Mutations in a minibinder against a CoA-binding domain-containing protein

Our target was a CoA-binding domain-containing protein.

Target sequence: MQHDTYEPDYLRKILTDVKTIALLGASPNPDRPSHGVMRFLLSKGYRVFPVNPGQAGKEILGQKVYARLADIPEAIDMIDVFRAPEYLSAIVEEAILLPDRPSVIWGQLSVRDDNAAAKAEAYGMDVVMDRCPAIEYPRLNIAR

Starting binder sequence: MTPEELLEAAKSFGPITLEMLKLAVRILSGEKELIESEEEDEEENEETRKFYRAFYRRLLEVIEERLQ

Folding the sequences together gives this model.
Amino acid sequence: MQHDTYEPDYLRKILTDVKTIALLGASPNPDRPSHGVMRFLLSKGYRVFPVNPGQAGKEILGQKVYARLADIPEAIDMIDVFRAPEYLSAIVEEAILLPDRPSVIWGQLSVRDDNAAAKAEAYGMDVVMDRCPAIEYPRLNIAR
Amino acid sequence: MTPEELLEAAKSFGPITLEMLKLAVRILSGEKELIESEEEDEEENEETRKFYRAFYRRLLEVIEERLQ
């Protein structure tokens, strides 16, 4: 699909259906964008699994931090990506290899790689790029 | 559009988006440094800081677009 714009119902269905989120690039630092968005997601009832190899074994916003996606002991519906776009292709490859493959790859603001998105879509995943749930959720009037 | 106008209009996006917008304005204006003295640990490098600034810049653009 083209990723310049998204239909509201595409985003609304994703944010309504997803329950478990792995947050790549999680940070204990409140100045990091991932910290604020993690707080938002938790406040809406999503189960968030922060991923940061340097913080593994610690907690961020009361949640245990994992070193890698594969270490998370539950199936993940969505991967929320706070990494430079150059990493998106490798993240997609990692997601494809998970035992319970996620339904969604969500690239945060400024995170876009159309070739990586096409790869994920070829494996049946939905992709959102250059968007933020903290903006889209209230804009779309999602009820949870 | 001025930062004050952006912040006032951004209240409609919710409290956490407003907090991020305030932070973006301070970081991009140079009033606040992003992790200059903080421990994001071994991952902390110039490329990571460039990404965070790109995120915050994009946040401002998205908010401004929604207000037009």
């Amino acid at each position: 699909m083209q990723h310049d714009t998204y239909e509201p119902d595409y985003l609304r269905k994703i944010l309504t259906d997803v329950k478990t989120i792995a947050l790549l690039g999680a940070s204990p630092n409140p100045d990091r964008p991932s910290h604020g968005v993690m707080r938002f997601l938790l406040s809406k009832g999503y189960r968030v699994f922060p991923v940061n190899p340097g913080q593994a074994g610690k907690e961020i916003l009361g949640q245990k931090v994992y070193a890698r996606l594969a270490d998370i002991p539950e199936a993940i519906d969505m991967i929320d990506v706070f990494r430079a776009p150059e990493y998106l292709s490798a993240i997609v490859e990692e997601a494809i290899l998970l035992p319970d493959r996620p339904s969604v790859i969500w690239g945060q603001l400024s995170v876009r790689d159309d070739n990586a998105a096409a790869k994920a879509e070829a494996y049946g995943m939905d992709v959102v790029m250059d968007r933020c749930p903290a903006i889209e959720y209230p804009r779309l009037n999602i009820a949870r | 559009m001025t930062p004050e106008e952006l912040l006032e209009a951004a209240k409609s996006f919710g409290p956490i988006t407003l907090e991020m917008l305030k932070l973006a304005v301070r970081i991009l204006s140079g009033e606040k440094e992003l992790i200059e003295s903080e421990e994001e640990d071994e991952e902390e490098n110039e490329e990571t800081r460039k990404f965070y600034r790109a995120f915050y810049r994009r946040l401002l653009e998205v908010i401004e677009e929604r207000l037009q």

Nothing here rests on measurement; every structure and every effect on binding was predicted.

We began with the starting binder as our reference, and with I16V. In the binder's second helix, I16 lay against target G36, R39 and F40. Compared with the reference, the mutant was predicted to preserve affinity, and it was not kept. Valine still touched G36 and F40 but no longer rested on R39, which suggested that the extra reach of isoleucine added little.

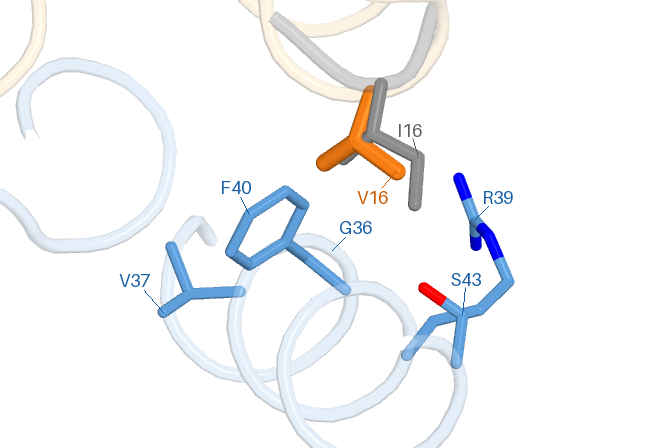
I16V beside target G36, R39 and F40, with the old side chain in gray, the new one in orange and target residues in blue. Only one of the repeated predictions is pictured each time, with dashes for its possible hydrogen bonds; a bond that most other predictions lack is treated as absent in the text.

Next came F13R in the first helix, where the phenylalanine leaned on target I135. Predicted affinity worsened, so F13 stayed. Arginine only grazed target A134, I135 and P138, while binder I16 lost contacts and binder T17 lost its hydrogen bond. A charged side chain was probably a poor partner for this nonpolar patch.

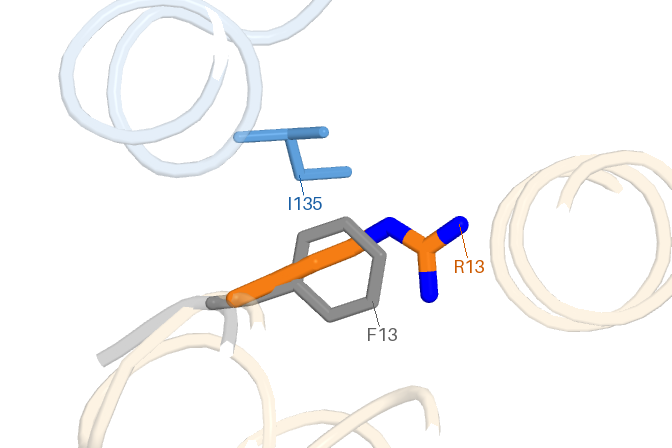
F13R beside target I135.

E44G removed the side chain of a binder loop glutamate that had no lasting contact with the target. The prediction was no gain and no loss, and the reference stood. Glycine made no steady contact either. The salt bridge from binder E40 to target R32 disappeared and binder M20 reached target G36, with no apparent net effect.

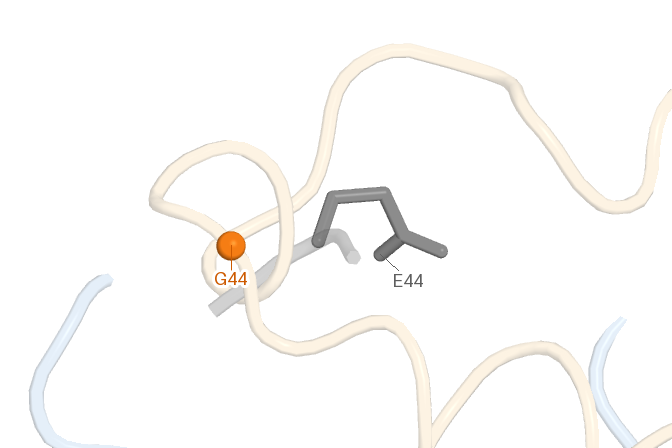
E44G, with the old binder laid onto the new pose and no target residue near enough to draw.

R58H took us to the third helix, where R58 lay against target L109 and formed a salt bridge with D130, close to the like charge of R131. This mutant was expected to equal the reference in binding, and arginine stayed. Histidine touched target L109 and S110 and hydrogen-bonded to D130, so it plausibly did much the same job without needing a full charge.

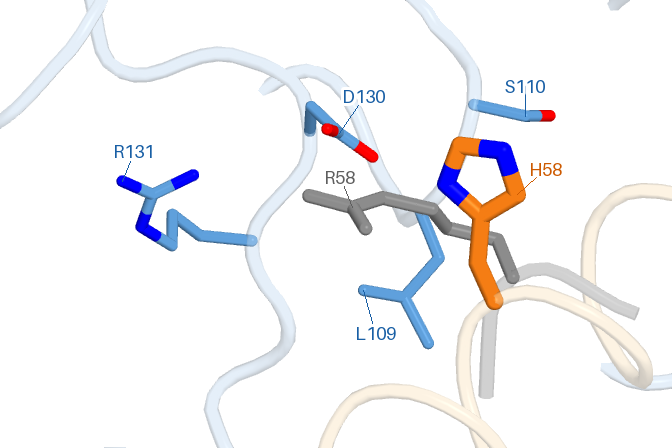
R58H among target L109, S110, D130 and R131.

In the same helix, Y52L replaced a tyrosine that rested on target R32 and P33 and hydrogen-bonded to R32. In the model, the binder ended up binding about as well as before, and the mutation was left behind. Leucine kept both packing contacts without the hydrogen bond, suggesting that the hydroxyl was dispensable.

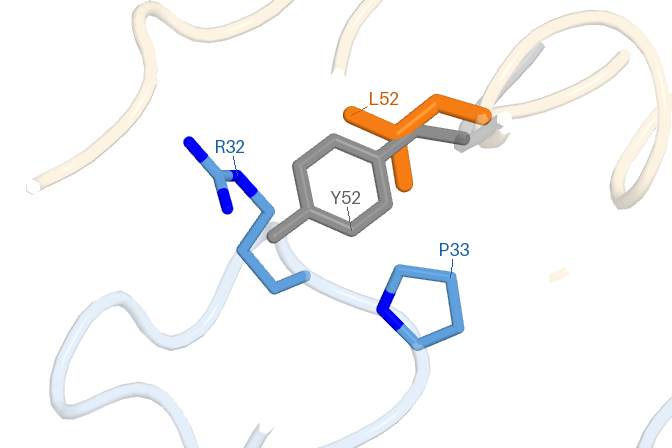
Y52L beside target R32 and P33.

T17W put a large ring where a second-helix threonine had hydrogen-bonded to the backbone of target A134. It made the computed binding weaker and was dropped. Tryptophan kept a bond to that backbone and added contact with target I135, but binder L59 came away from I135, binder I16 left target R39, and the E40 salt bridge to target R32 broke. The ring may have won its place by crowding its neighbors.

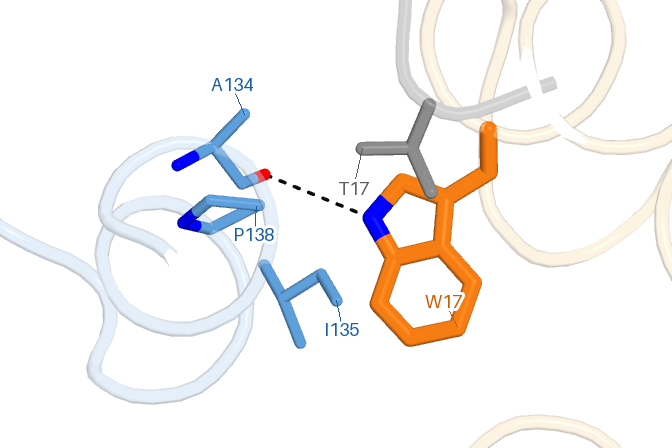
T17W near target A134, I135 and P138.

F13I exchanged the ring that leaned on target I135 for a branched aliphatic side chain. It was predicted to enhance affinity, and it became the reference. Yet isoleucine only brushed target A134, I135 and P138, and binder T17, L59 and R66 lost their interactions with target A134, I135 and E136, respectively. Staying nonpolar may have set it apart from arginine, but the contacts did not explain the gain.

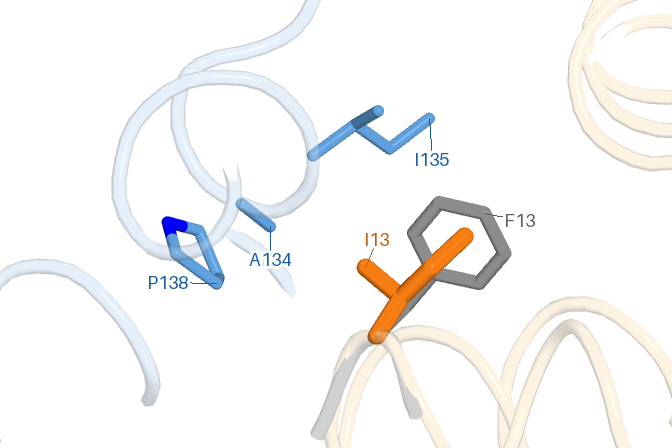
F13I near target A134, I135 and P138.

On that background came L59M, at a third-helix leucine touching target L109. Predicted affinity was maintained, and the reference did not change. Methionine met L109 too, and binder T17 regained its hydrogen bond. Either hydrophobic side chain seemed able to fill this space.

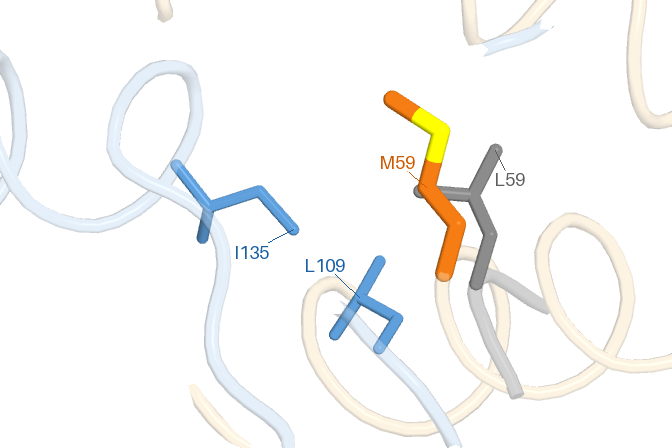
L59M near target L109 and I135.

E36L changed a binder loop glutamate that was only just in contact with target R32. This one was a keeper, predicted to bind better, and it joined F13I in the reference. Leucine hardly touched R32 either, but farther along the loop, binder E40 gained hydrogen bonds to target S27 and N29, and binder D41 formed a salt bridge with R32. The benefit was probably indirect, through how the loop settled.

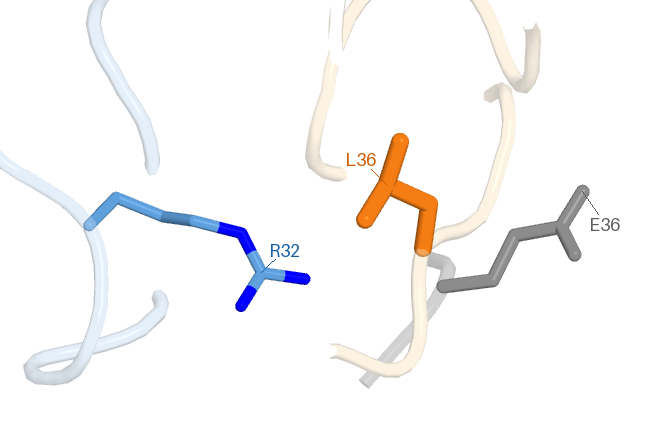
E36L near target R32.

F51I altered a third-helix ring nestled among target F82, R83, A84 and V111. Given this mutation, the binder was expected to fall far short of the reference in binding, and F51 stayed. Isoleucine held on to R83 and A84 but lost F82 and V111, and binder E39 and E40 lost polar contacts. Spanning this pocket appeared to take the length and flat face of the ring.

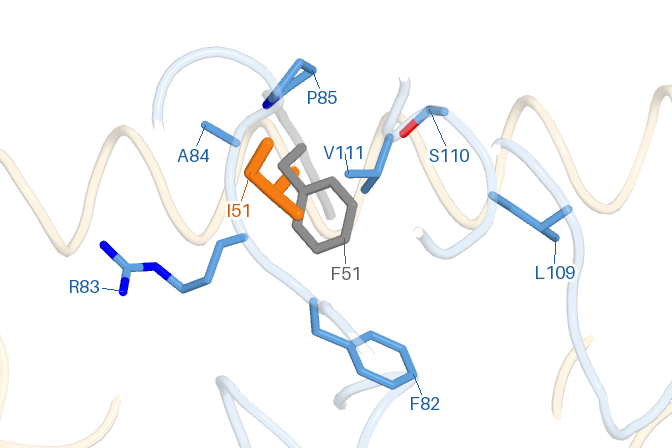
F51I among target residues including F82, R83, A84 and V111.

Then we had I13F+R49L+L59M. In the reference, neither I13 nor the third-helix R49 touched the target consistently, while L59 lay against target L109 and I135. The binder ended up with better predicted binding, and all three mutations went into the reference. The restored F13 covered target I135 and P138, L49 skimmed target R32, and M59 kept L109, while binder T17 again bonded to target A134. No single mutation could take the credit: L59M alone had been neutral, isoleucine had earlier outranked phenylalanine at position 13, and R49L was never tried by itself.

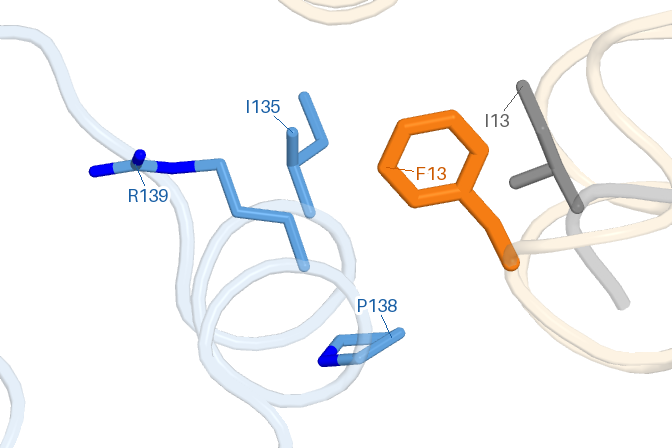
I13F, from I13F+R49L+L59M, near target I135, P138 and R139.

E40T shortened a binder loop residue that by now lay against target P28 and N29, hydrogen-bonding to N29 and, through a backbone bond, to Q55. It made no real difference to modelled binding and was not adopted. Threonine merely grazed target R32, and binder D41 lost a hydrogen bond to target N52. Such polar contacts may have been worth little because water could replace them, which also cautioned against crediting them for the effect of E36L.

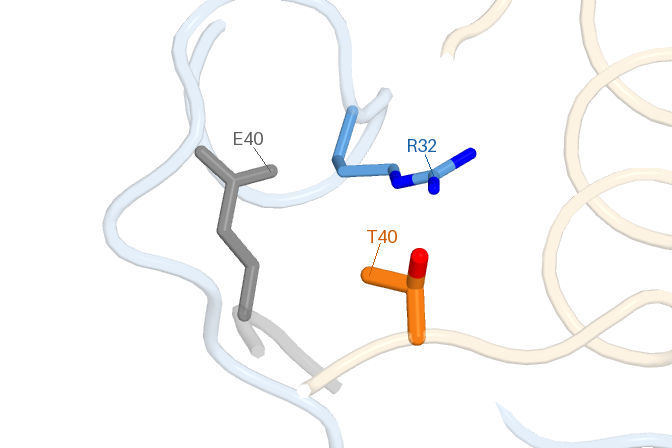
E40T near target R32, with the old binder laid onto the new pose.

K32Y+L34K+F51G changed the loop and third helix together. Binder K32 had formed a salt bridge with target D31, L34 had lightly touched target D31 and R32, and F51 had filled its pocket. The combination was predicted to reduce affinity sharply and was discarded. Neither Y32 nor K34 found a steady partner, and G51 scarcely reached target R83 and A84. After F51I, the emptied pocket was the natural suspect, though the lost salt bridge or a helix loosened by glycine could have contributed.

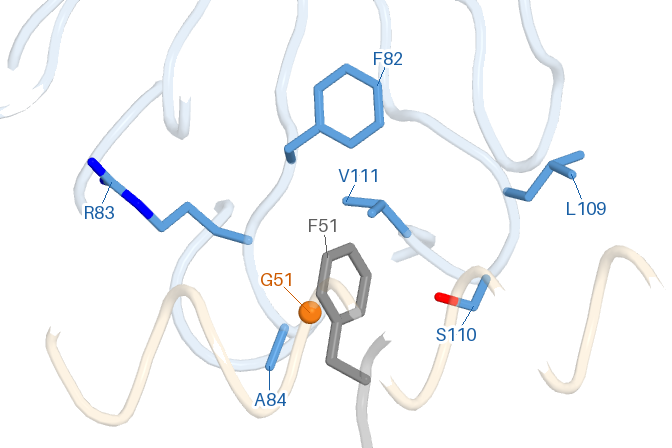
F51G, from K32Y+L34K+F51G, among target residues including F82, R83, A84 and V111.

With Y56M, we replaced a third-helix tyrosine that sat on target P33 and hydrogen-bonded to the backbone of D31. Computed affinity held level, and tyrosine stayed. Methionine made no stable contact, and the binder shifted, with F13 moving from target I135 to R139 and binder E39 bonding to target Q55. The new contacts may have offset the losses.

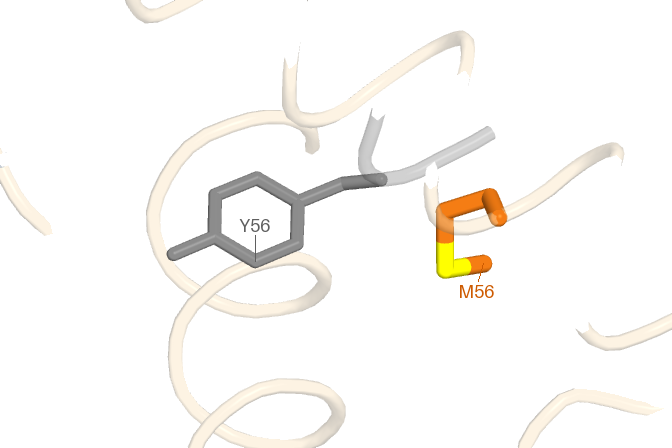
Y56M, with the old binder laid onto the new pose and no target residue near enough to draw.

A54M lengthened a third-helix alanine that just reached target S110. It brought neither gain nor loss in predicted binding and was not retained. Methionine settled against S110, with a backbone hydrogen bond as well, but a small polar serine presumably offered it little hydrophobic surface to bury.

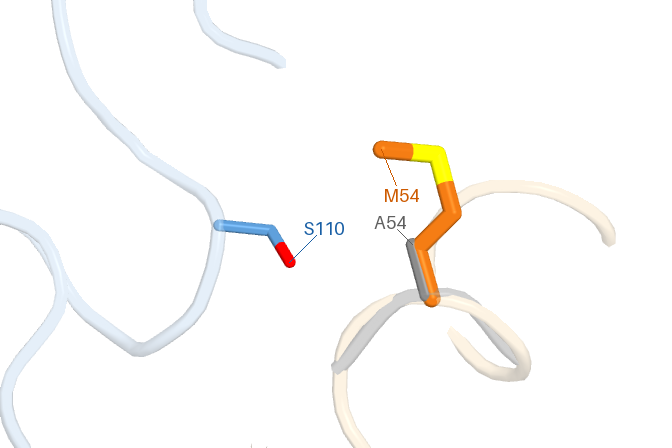
A54M beside target S110.

R58P put proline in place of the arginine that lay on target L109 and paired with D130. The mutant was expected to bind far less well than the reference, and it was rejected. Proline still touched L109 but offered nothing to D130, and binder E40 lost its hold on target P28 and N29. Since histidine had been tolerated, the likely causes were the loss of any polar partner for D130, distortion of the helix by proline, or both.

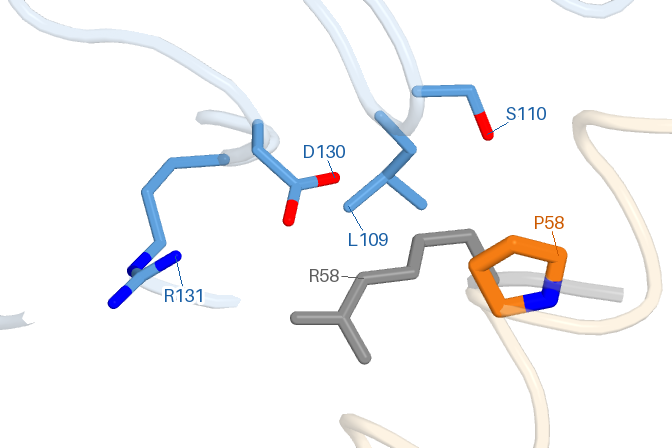
R58P among target L109, S110, D130 and R131.

The best design overall was therefore the reference established by I13F+R49L+L59M. With position 13 back at phenylalanine, it differed from the start by E36L+R49L+L59M. It was predicted to bind far better than the start, and its interface was modelled with confidence.

Final binder sequence: MTPEELLEAAKSFGPITLEMLKLAVRILSGEKELILSEEEDEEENEETLKFYRAFYRRMLEVIEERLQ

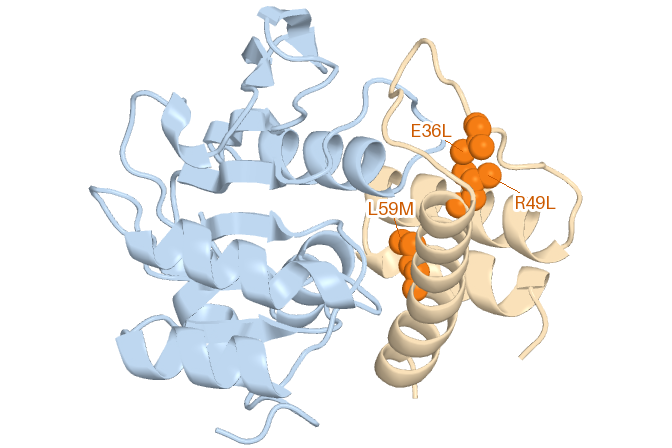
The final complex, with the target in pale blue, the binder in pale orange and the side chains of E36L+R49L+L59M as orange spheres.

So what did this target want from a binder? Most clearly, the predictions favored phenylalanine at binder position 51, spanning target F82, R83, A84 and V111, and a helix-compatible polar residue at 58, arginine or histidine, able to engage target D130. Around these, binder F55, M59, V62 and I63 covered the hydrophobic surface around target L109 and I135, while binder E19 and K32 paired with target R39 and D31; of those positions, only 59 was varied alone.

The predictions also favored a nonpolar residue at binder position 13, threonine over tryptophan at 17, and leucine over glutamate at 36, with leucine at 49 supported only in combination. Positions 16, 40, 44, 52, 54 and 56 tolerated the replacements tried, even when hydrogen bonds were lost. What the predictions argued against was arginine at 13, a bulky ring at 17 and, above all, a smaller side chain at 51 or proline at 58.